User: The target is an archaeal iron-dependent repressor, with this sequence: MLGSRAEDYLEAIYSLSKEKGYAKVMELSEVLNVKPATVSEMLEKLSRMGYVEYKKRSHVKLTEKGVREAMKLREKRNVVIKFLKAIGVPEDVAERDACTIEHVLHPETLRQLRNFVRFVESSPAVNPRWLEHFREFCRTGRHPCKQR

The starting design is a 93-residue minibinder: SREREEREDEEFEERMLEVIEEFENGSDFFILLAIQVRGEPDEDDDEEDRREHRRRKRRVRNFLEEHPDRLRERFGDNFDEEAYDEALALASQ

In silico complex, binder last:
């Protein structure tokens, strides 16, 4: 089980690797706002766990195991973002909060959030009735489902 | 040696055939493969690093060329032609 800090590293390495196949220590230092020495220490740890290949140069590459783990972490983050946006949280706030929330979610909570997002996204209606009622409640403070 | 390298190639193939069962869509699997082969060797890489990069490219290329029917069967309507072509092109560079 990875700690939240190690998870943030994997997601950052994944983002850079999608574009060029590797990440550099200095790039990670800038993105994660930590000193290069701290980056190197975490990369050594991730290498020992089999998530990256790190050969005492400035480059790090994800292993197949590392890519799979990073993809799982991004899916979790995306579920949280979609949930927050669905209840009306602005995208920039949802993205910021998801980066924190994703690390503390119990698997049961994540499972239900995933189900909720799937339920919303599978709706045949562009504006389902429950969502219109929720938005009206947010505007007025009154539950519109009991209106006559 | 050739025997060791041939065994490692077979292990890679067997592993990837197991790994595709973990993916619901082909685009994510092909992105995983593309990441393994994307990029040029660093000018600071030694000869072993360059040889290992060529091995990764060969293994990915062989897997994609030797198993297209299996991959299409596994992913069905979720098979991503563009992602497949990109991964194969990167592995063939």
């Amino acid at each position: 089980m990875l700690g939240s800090r190690a998870e943030d590293y994997l997601e950052a390495i994944y983002s850079l690797s999608k574009e060029k196949g590797y990440a550099k220590v200095m790039e990670l230092s800038e993105v994660l706002n930590v000193k290069p020495a701290t980056v190197s220490e975490m990369l050594e740890k991730l290498s020992r766990m089999g998530y990256v290949e790190y050969k005492k140069r400035s480059h790090v590459k994800l292993t197949e195991k590392g890519v799979r783990e990073a993809m799982k972490l991004r899916e979790k983050r995306n579920v949280v973002i979609k949930f927050l946006k669905a209840i009306g949280v602005p995208e920039d706030v949802a993205e910021r909060d998801a980066c924190t929330i994703e690390h503390v979610l119990h698997p049961e909570t994540l499972r239900q959030l995933r189900n909720f997002v799937r339920f919303v996204e599978s709706s045949p209606a562009v504006n389902p009735r429950w969502l219109e009622h929720f938005r009206e409640f947010c505007r007025t403070g009154r539950h519109p489902c009991k209106q006559r | 040696s050739r025997e060791r390298e041939e065994r490692e190639d077979e292990e890679f193939e067997e592993r990837m055939l197991e790994v595709i069962e973990e993916f619901e869509n082909g685009s994510d699997f092909f992105i995983l493969l593309a990441i393994q082969v994307r990029g040029e060797p660093d000018e600071d890489d030694d000869e072993e690093d360059r040889r290992e990069h060529r091995r990764r490219k060969r293994r990915v290329r062989n897997f994609l060329e030797e198993h297209p029917d299996r991959l299409r069967e596994r992913f069905g309507d979720n098979f991503d032609e563009e992602a497949y072509d990109e991964a194969l092109a990167l592995a063939s560079q």

Where does it sit?

Advisor: Its first two helices lie against the target's helical residues Glu64, Val67, Arg68 and Met71, and the binder reaches across to the target's Tyr14, Ser17, Lys18 and the loop from Glu19 to Gly21. All structures and effects here are computed, not measured, with each effect taken from a comparison of predicted interfaces.

User: What happens with L32E and R38E together?

Advisor: The binder's Leu32 rests against target Glu64, Val67 and Arg68, while its Arg38 lies along the target loop and hydrogen-bonds to the Lys18 backbone. Predicted binding is far weaker, and the mutant has no reliable placement. Burying a charge at 32 and losing the hydrogen-bond donor at 38 could each be responsible.

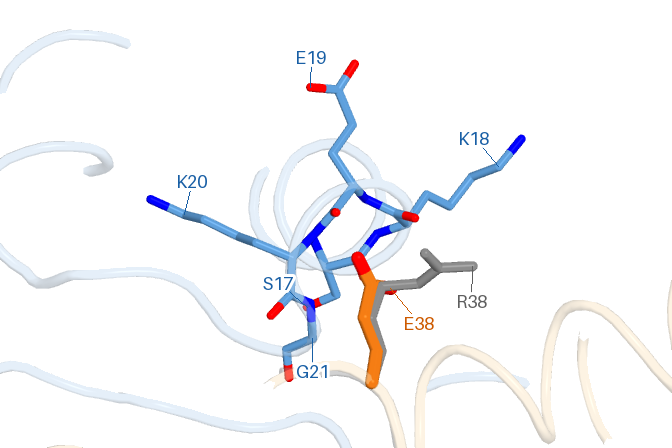
R38E, with the mutant overlaid on the parent's pose, shows the old side chain in gray, the new one in orange and target Ser17 to Gly21 in blue. Only one of the repeated predictions is pictured each time, with dashes for its possible hydrogen bonds; the discussion ignores those that don't recur across predictions.

User: And E22D with Q36M?

Advisor: Binder Glu22 forms a salt bridge with target Arg68, and binder Gln36 hydrogen-bonds to the backbone of target Leu62. Predicted affinity is lower. Asp22 keeps the bridge, but Met36 only leans on target Glu64, and the binder's Asp42 loses its hydrogen bond to target His59. The missing polar bonds may explain it, though neither change is isolated here.

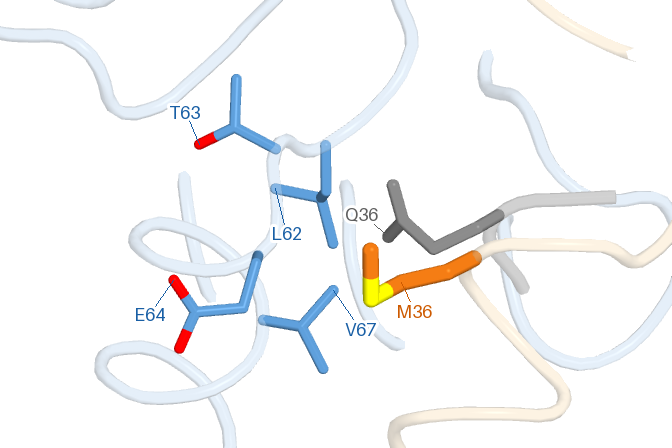
Q36M is shown with target Leu62, Thr63, Glu64 and Val67.

User: What about E65Q?

Advisor: The binder's Glu65, in its third helix, has no lasting contact with the target. The modelled interaction is essentially unchanged. Gln65 makes no contact either, so this charge probably matters little to the interface. The parent sequence stays.

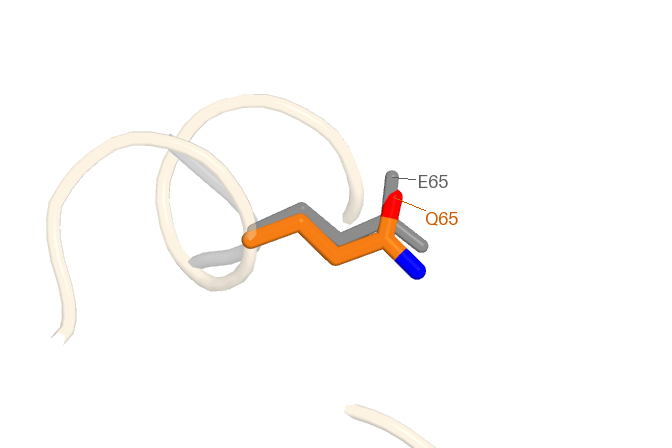
E65Q is shown with no target residue near enough to draw.

User: How does Q36S fare?

Advisor: This replaces the binder glutamine that bonds to the target's Leu62 backbone. The modelled interaction gets much weaker. Ser36 makes no steady contact, and binder Met16 comes away from target Glu64. Serine can form hydrogen bonds too, but is probably too short to span this gap.

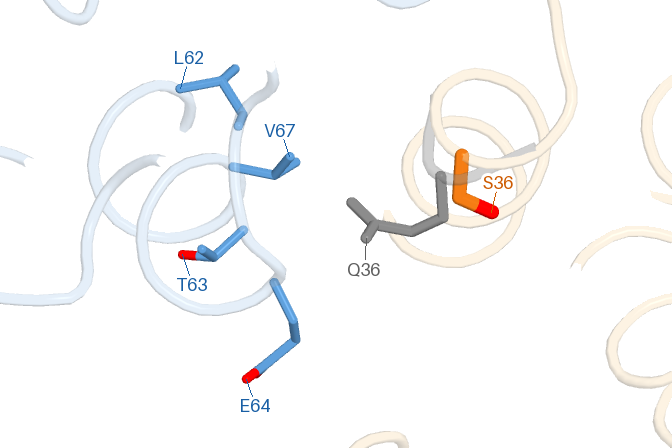
Q36S appears beside target Leu62, Thr63, Glu64 and Val67.

User: Suppose E22K is combined with R38H.

Advisor: In the parent sequence, Glu22 pairs with target Arg68 and Arg38 holds the target loop. The pair is expected to reduce affinity sharply, and no dependable pose emerges. Lysine would bring a positive charge toward Arg68, while histidine lacks arginine's reach and is mostly neutral. Either could be the cause.

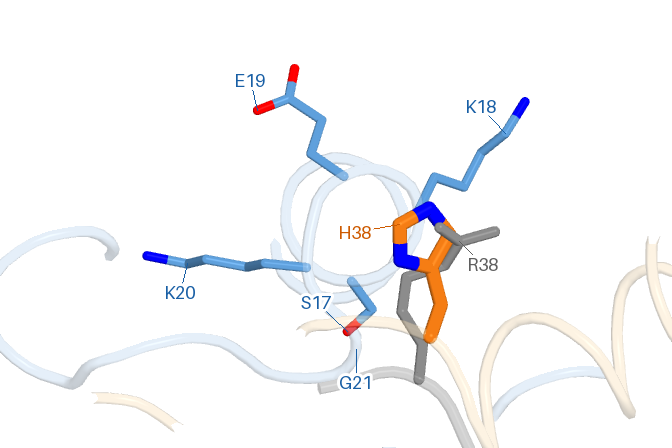
R38H is shown with target Ser17 to Gly21.

User: What do Q36N and R38T do?

Advisor: Binder Gln36 and Arg38 both hydrogen-bond to the target's backbone, at Leu62 and Lys18 respectively. This mutant is far inferior by the score, and its position on the target is uncertain. Both replacements are polar but shorter, so they may fall short of their partners.

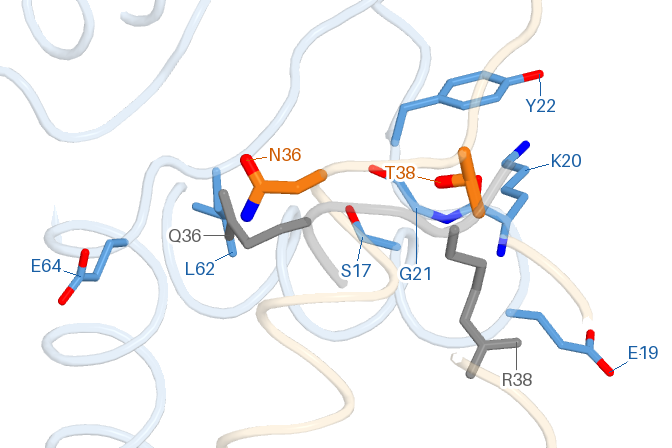
R38T and Q36N are drawn with target residues including Glu19, Lys20, Gly21, Leu62 and Glu64.

User: Does D28E make a difference?

Advisor: Asp28, in the binder's second helix, touches target Met71. Predicted affinity stays about level. Glu28 keeps the same charge and the same contact, so the extra length seems to add nothing, and the change is not carried forward.

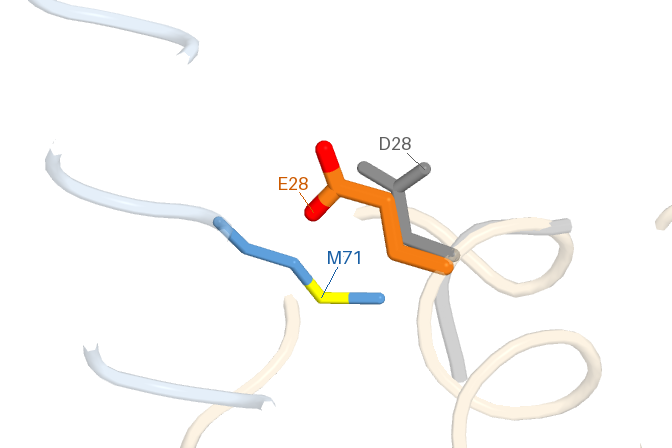
D28E is shown next to target Met71.

User: How about M16Q with L32Y?

Advisor: Binder Met16 sits against target Glu64, and binder Leu32 against Glu64, Val67 and Arg68. Predicted binding is stronger, and this mutant becomes the parent sequence. Gln16 and Tyr32 both hydrogen-bond to Glu64, and the tyrosine extends leucine's footprint to target Met71. The binder's Phe12 also meets Glu64 and its Glu24 pairs with target Arg118, although its Ile35 slips off target Ser17 and Lys18. Polar partners for the carboxylate and a broad ring over the nonpolar patch plausibly help, but the credit cannot be divided.

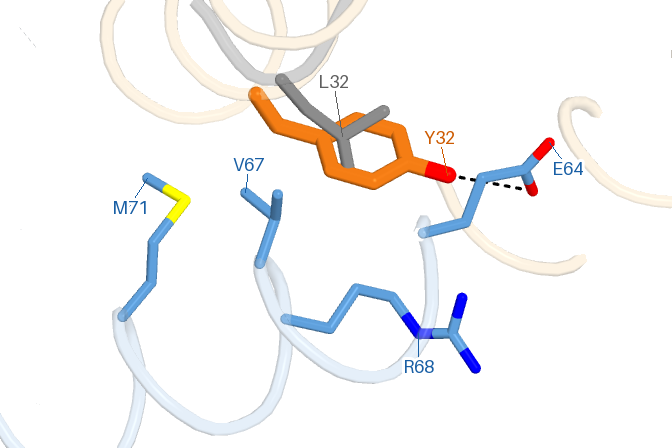
L32Y is shown with target Glu64, Val67, Arg68 and Met71.

User: What does F23V do to that parent?

Advisor: Phe23, in the loop after the binder's first helix, lies against target Met71. The change is expected to enhance affinity, so it joins the parent sequence. Val23 still touches Met71. Binder Glu18 gains a salt bridge with target Arg68, Ile35 returns to target Ser17, and Ile31 shifts from target Met71 to Lys18. Meanwhile, binder Asp28 leaves Met71 and Tyr32 loses its hydrogen bond to Glu64. The smaller side chain may let the helices settle more favorably, and that tyrosine bond appears dispensable.

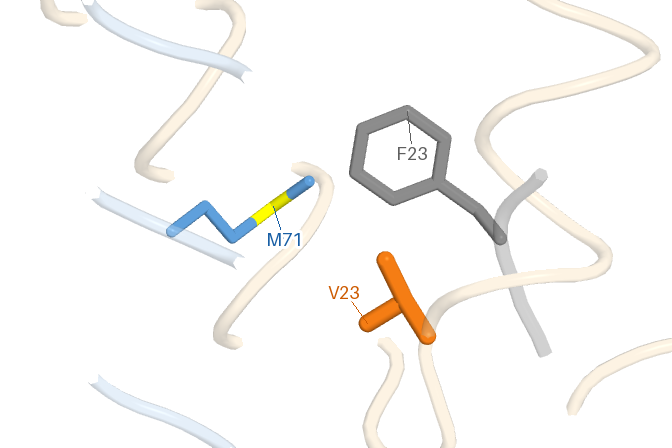
F23V is drawn beside target Met71.

User: What if R15D and Q16K are made together?

Advisor: Both binder residues engage target Glu64, Arg15 through a salt bridge and Gln16 through a hydrogen bond. Predicted affinity is much lower. Lys16 bridges to Glu64 and Asp15 to target Arg68, but Asp15 also sits near Glu64's negative charge. Binder Glu18 loses Arg68 and Phe12 loses Glu64, while Tyr32 regains its bond there. Repulsion and the displaced contacts may outweigh the new pairings.

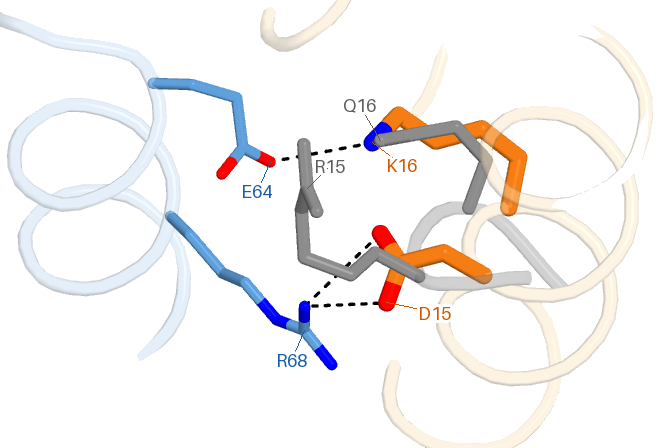
R15D and Q16K are shown with target Glu64 and Arg68.

User: And Q16M with R38L?

Advisor: Binder Gln16 bonds to target Glu64, and Arg38 now bonds to the backbone of both target Lys18 and Glu19. The modelled interaction gets far weaker, with no trustworthy pose. Neither new side chain can donate those hydrogen bonds. The starting design docks with Met16, which makes Leu38 the likelier culprit, though it is not tested alone.

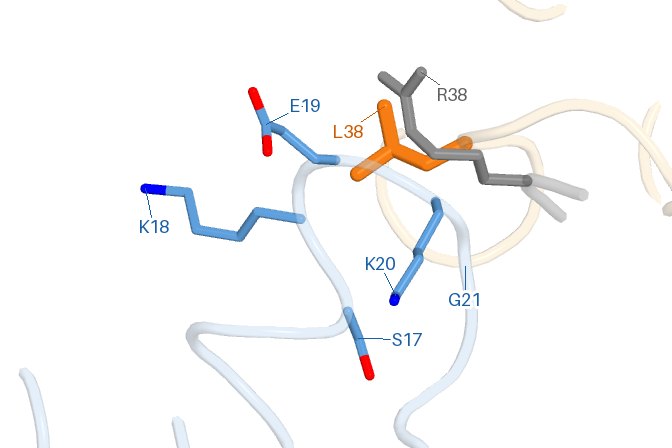
R38L is shown with target Ser17 to Gly21.

User: What is the result of R15H plus R38Y?

Advisor: These replace the binder arginines that contact target Glu64 and the target loop. Predicted binding is much weaker, and the mutant cannot be placed with confidence. Histidine would be a poorer partner for the carboxylate, and tyrosine's rigid ring may be unable to follow the loop as arginine does.

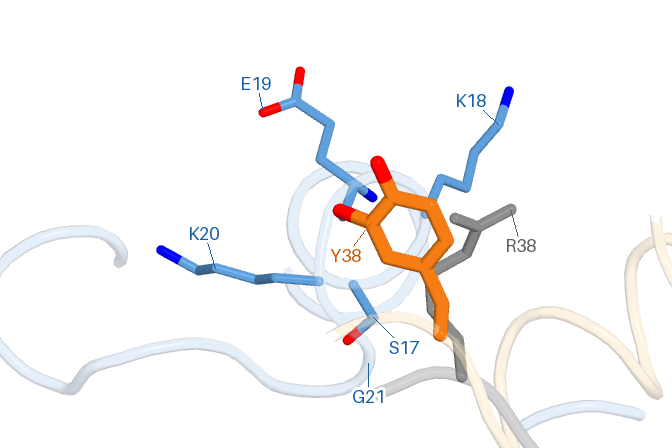
R38Y appears with target Ser17 to Gly21.

User: How does E18L compare?

Advisor: The binder's Glu18, in its first helix, forms a salt bridge with target Arg68. The mutant is inferior by the score. Leu18 has no stable target contact, and a new bridge between binder Arg56 and target Glu53 does not make up the difference. The pairing with Arg68 therefore seems useful.

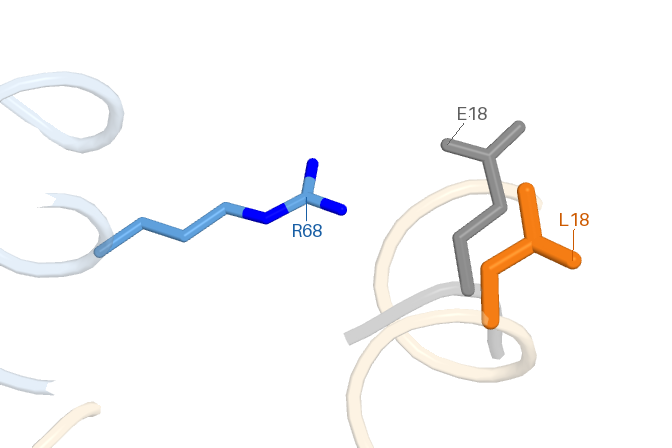
E18L is shown beside target Arg68.

User: What about R15E alone?

Advisor: Binder Arg15 is the salt-bridge partner of target Glu64. Reversing its charge is expected to reduce affinity greatly. Glu15 reaches target Arg68 but lies close to Glu64, and binder Glu24 ends up near another acid, target Glu75. As with Asp15, trading attraction to Glu64 for repulsion probably costs more than a bridge to Arg68 returns.

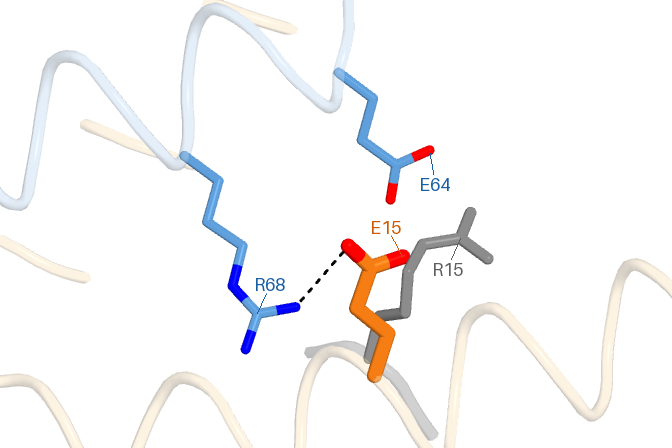
R15E is drawn with target Glu64 and Arg68.

User: What happens with E22D and Y32L?

Advisor: Binder Glu22 pairs with target Arg68, and Tyr32 covers target Val67, Arg68 and Met71. Predicted affinity is far lower, and no convincing pose is found. Leucine serves at 32 in the starting design, but the present arrangement may depend on the larger ring. The shorter acid at 22 could also contribute.

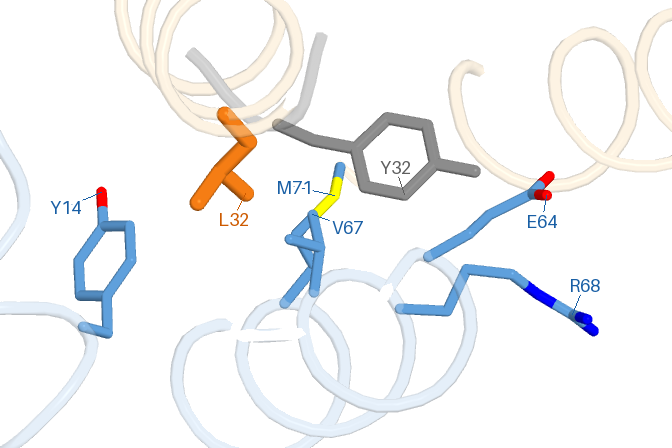
Y32L is shown with target Tyr14, Glu64, Val67, Arg68 and Met71.

User: And E22D by itself?

Advisor: This shortens the binder glutamate that bridges to target Arg68. The modelled interaction gets weaker. Asp22 has no persistent contact, binder Glu18 also loses Arg68, and binder Arg15 ends up near that like charge. Aspartate keeps the bridge in the earlier mutant with Q36M, so the benefit of glutamate's reach seems to depend on its surroundings. The drop is smaller than with Y32L included, suggesting that Tyr32 matters in this parent.

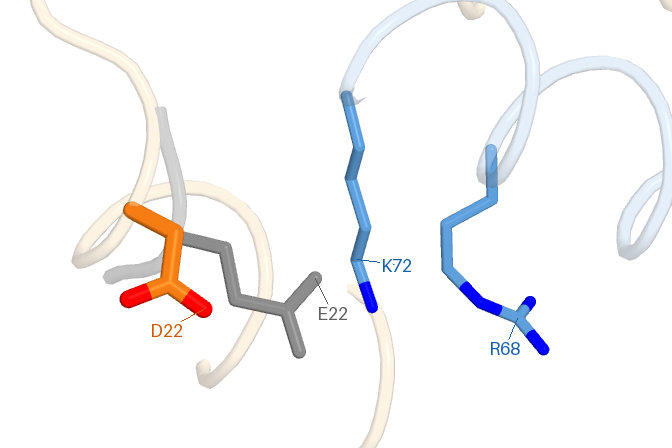
E22D is shown with target Arg68 and Lys72.

User: Which design comes out best overall?

Advisor: The one carrying M16Q, F23V and L32Y: SREREEREDEEFEERQLEVIEEVENGSDFFIYLAIQVRGEPDEDDDEEDRREHRRRKRRVRNFLEEHPDRLRERFGDNFDEEAYDEALALASQ

Its predicted binding is far stronger than the starting design's, and its interface is modelled with confidence.

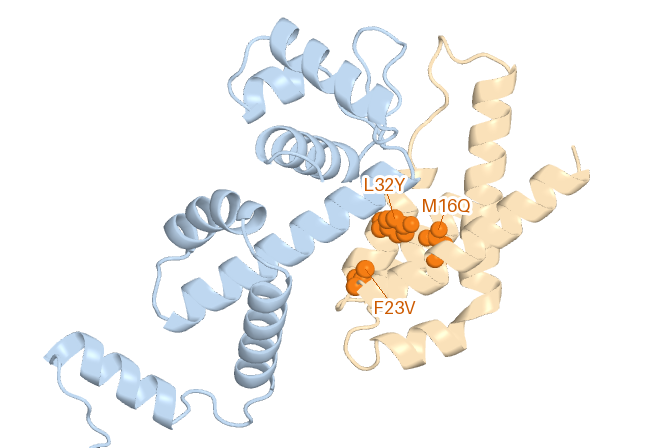
The final complex has the target in pale blue, the binder in pale orange and the side chains that differ from the start as orange spheres.

User: So what does this target want from a binder?

Advisor: The predictions favor complementary partners for the neighboring charges on one target helix. Target Glu64 suits a positive arginine at binder position 15, with glutamine at 16 as a hydrogen-bond donor, while target Arg68 suits glutamates at 18 and 22. The patch around target Val67 and Met71 favors a broad tyrosine at 32 and valine over phenylalanine at 23, with binder Ile35 filling the space toward target Tyr14 and Lys18.

The predictions also favor keeping Gln36, which ends up against target Glu64, and Arg38, which bonds to the target's backbone at Lys18 and Glu19. Every mutant lacking Arg38 loses a reliable pose, although each carries a second change. They disfavor an acid at 15, leucine at 18, a return to leucine at 32 and shorter side chains at 22 or 36, and are indifferent to the conservative changes at 28 and 65.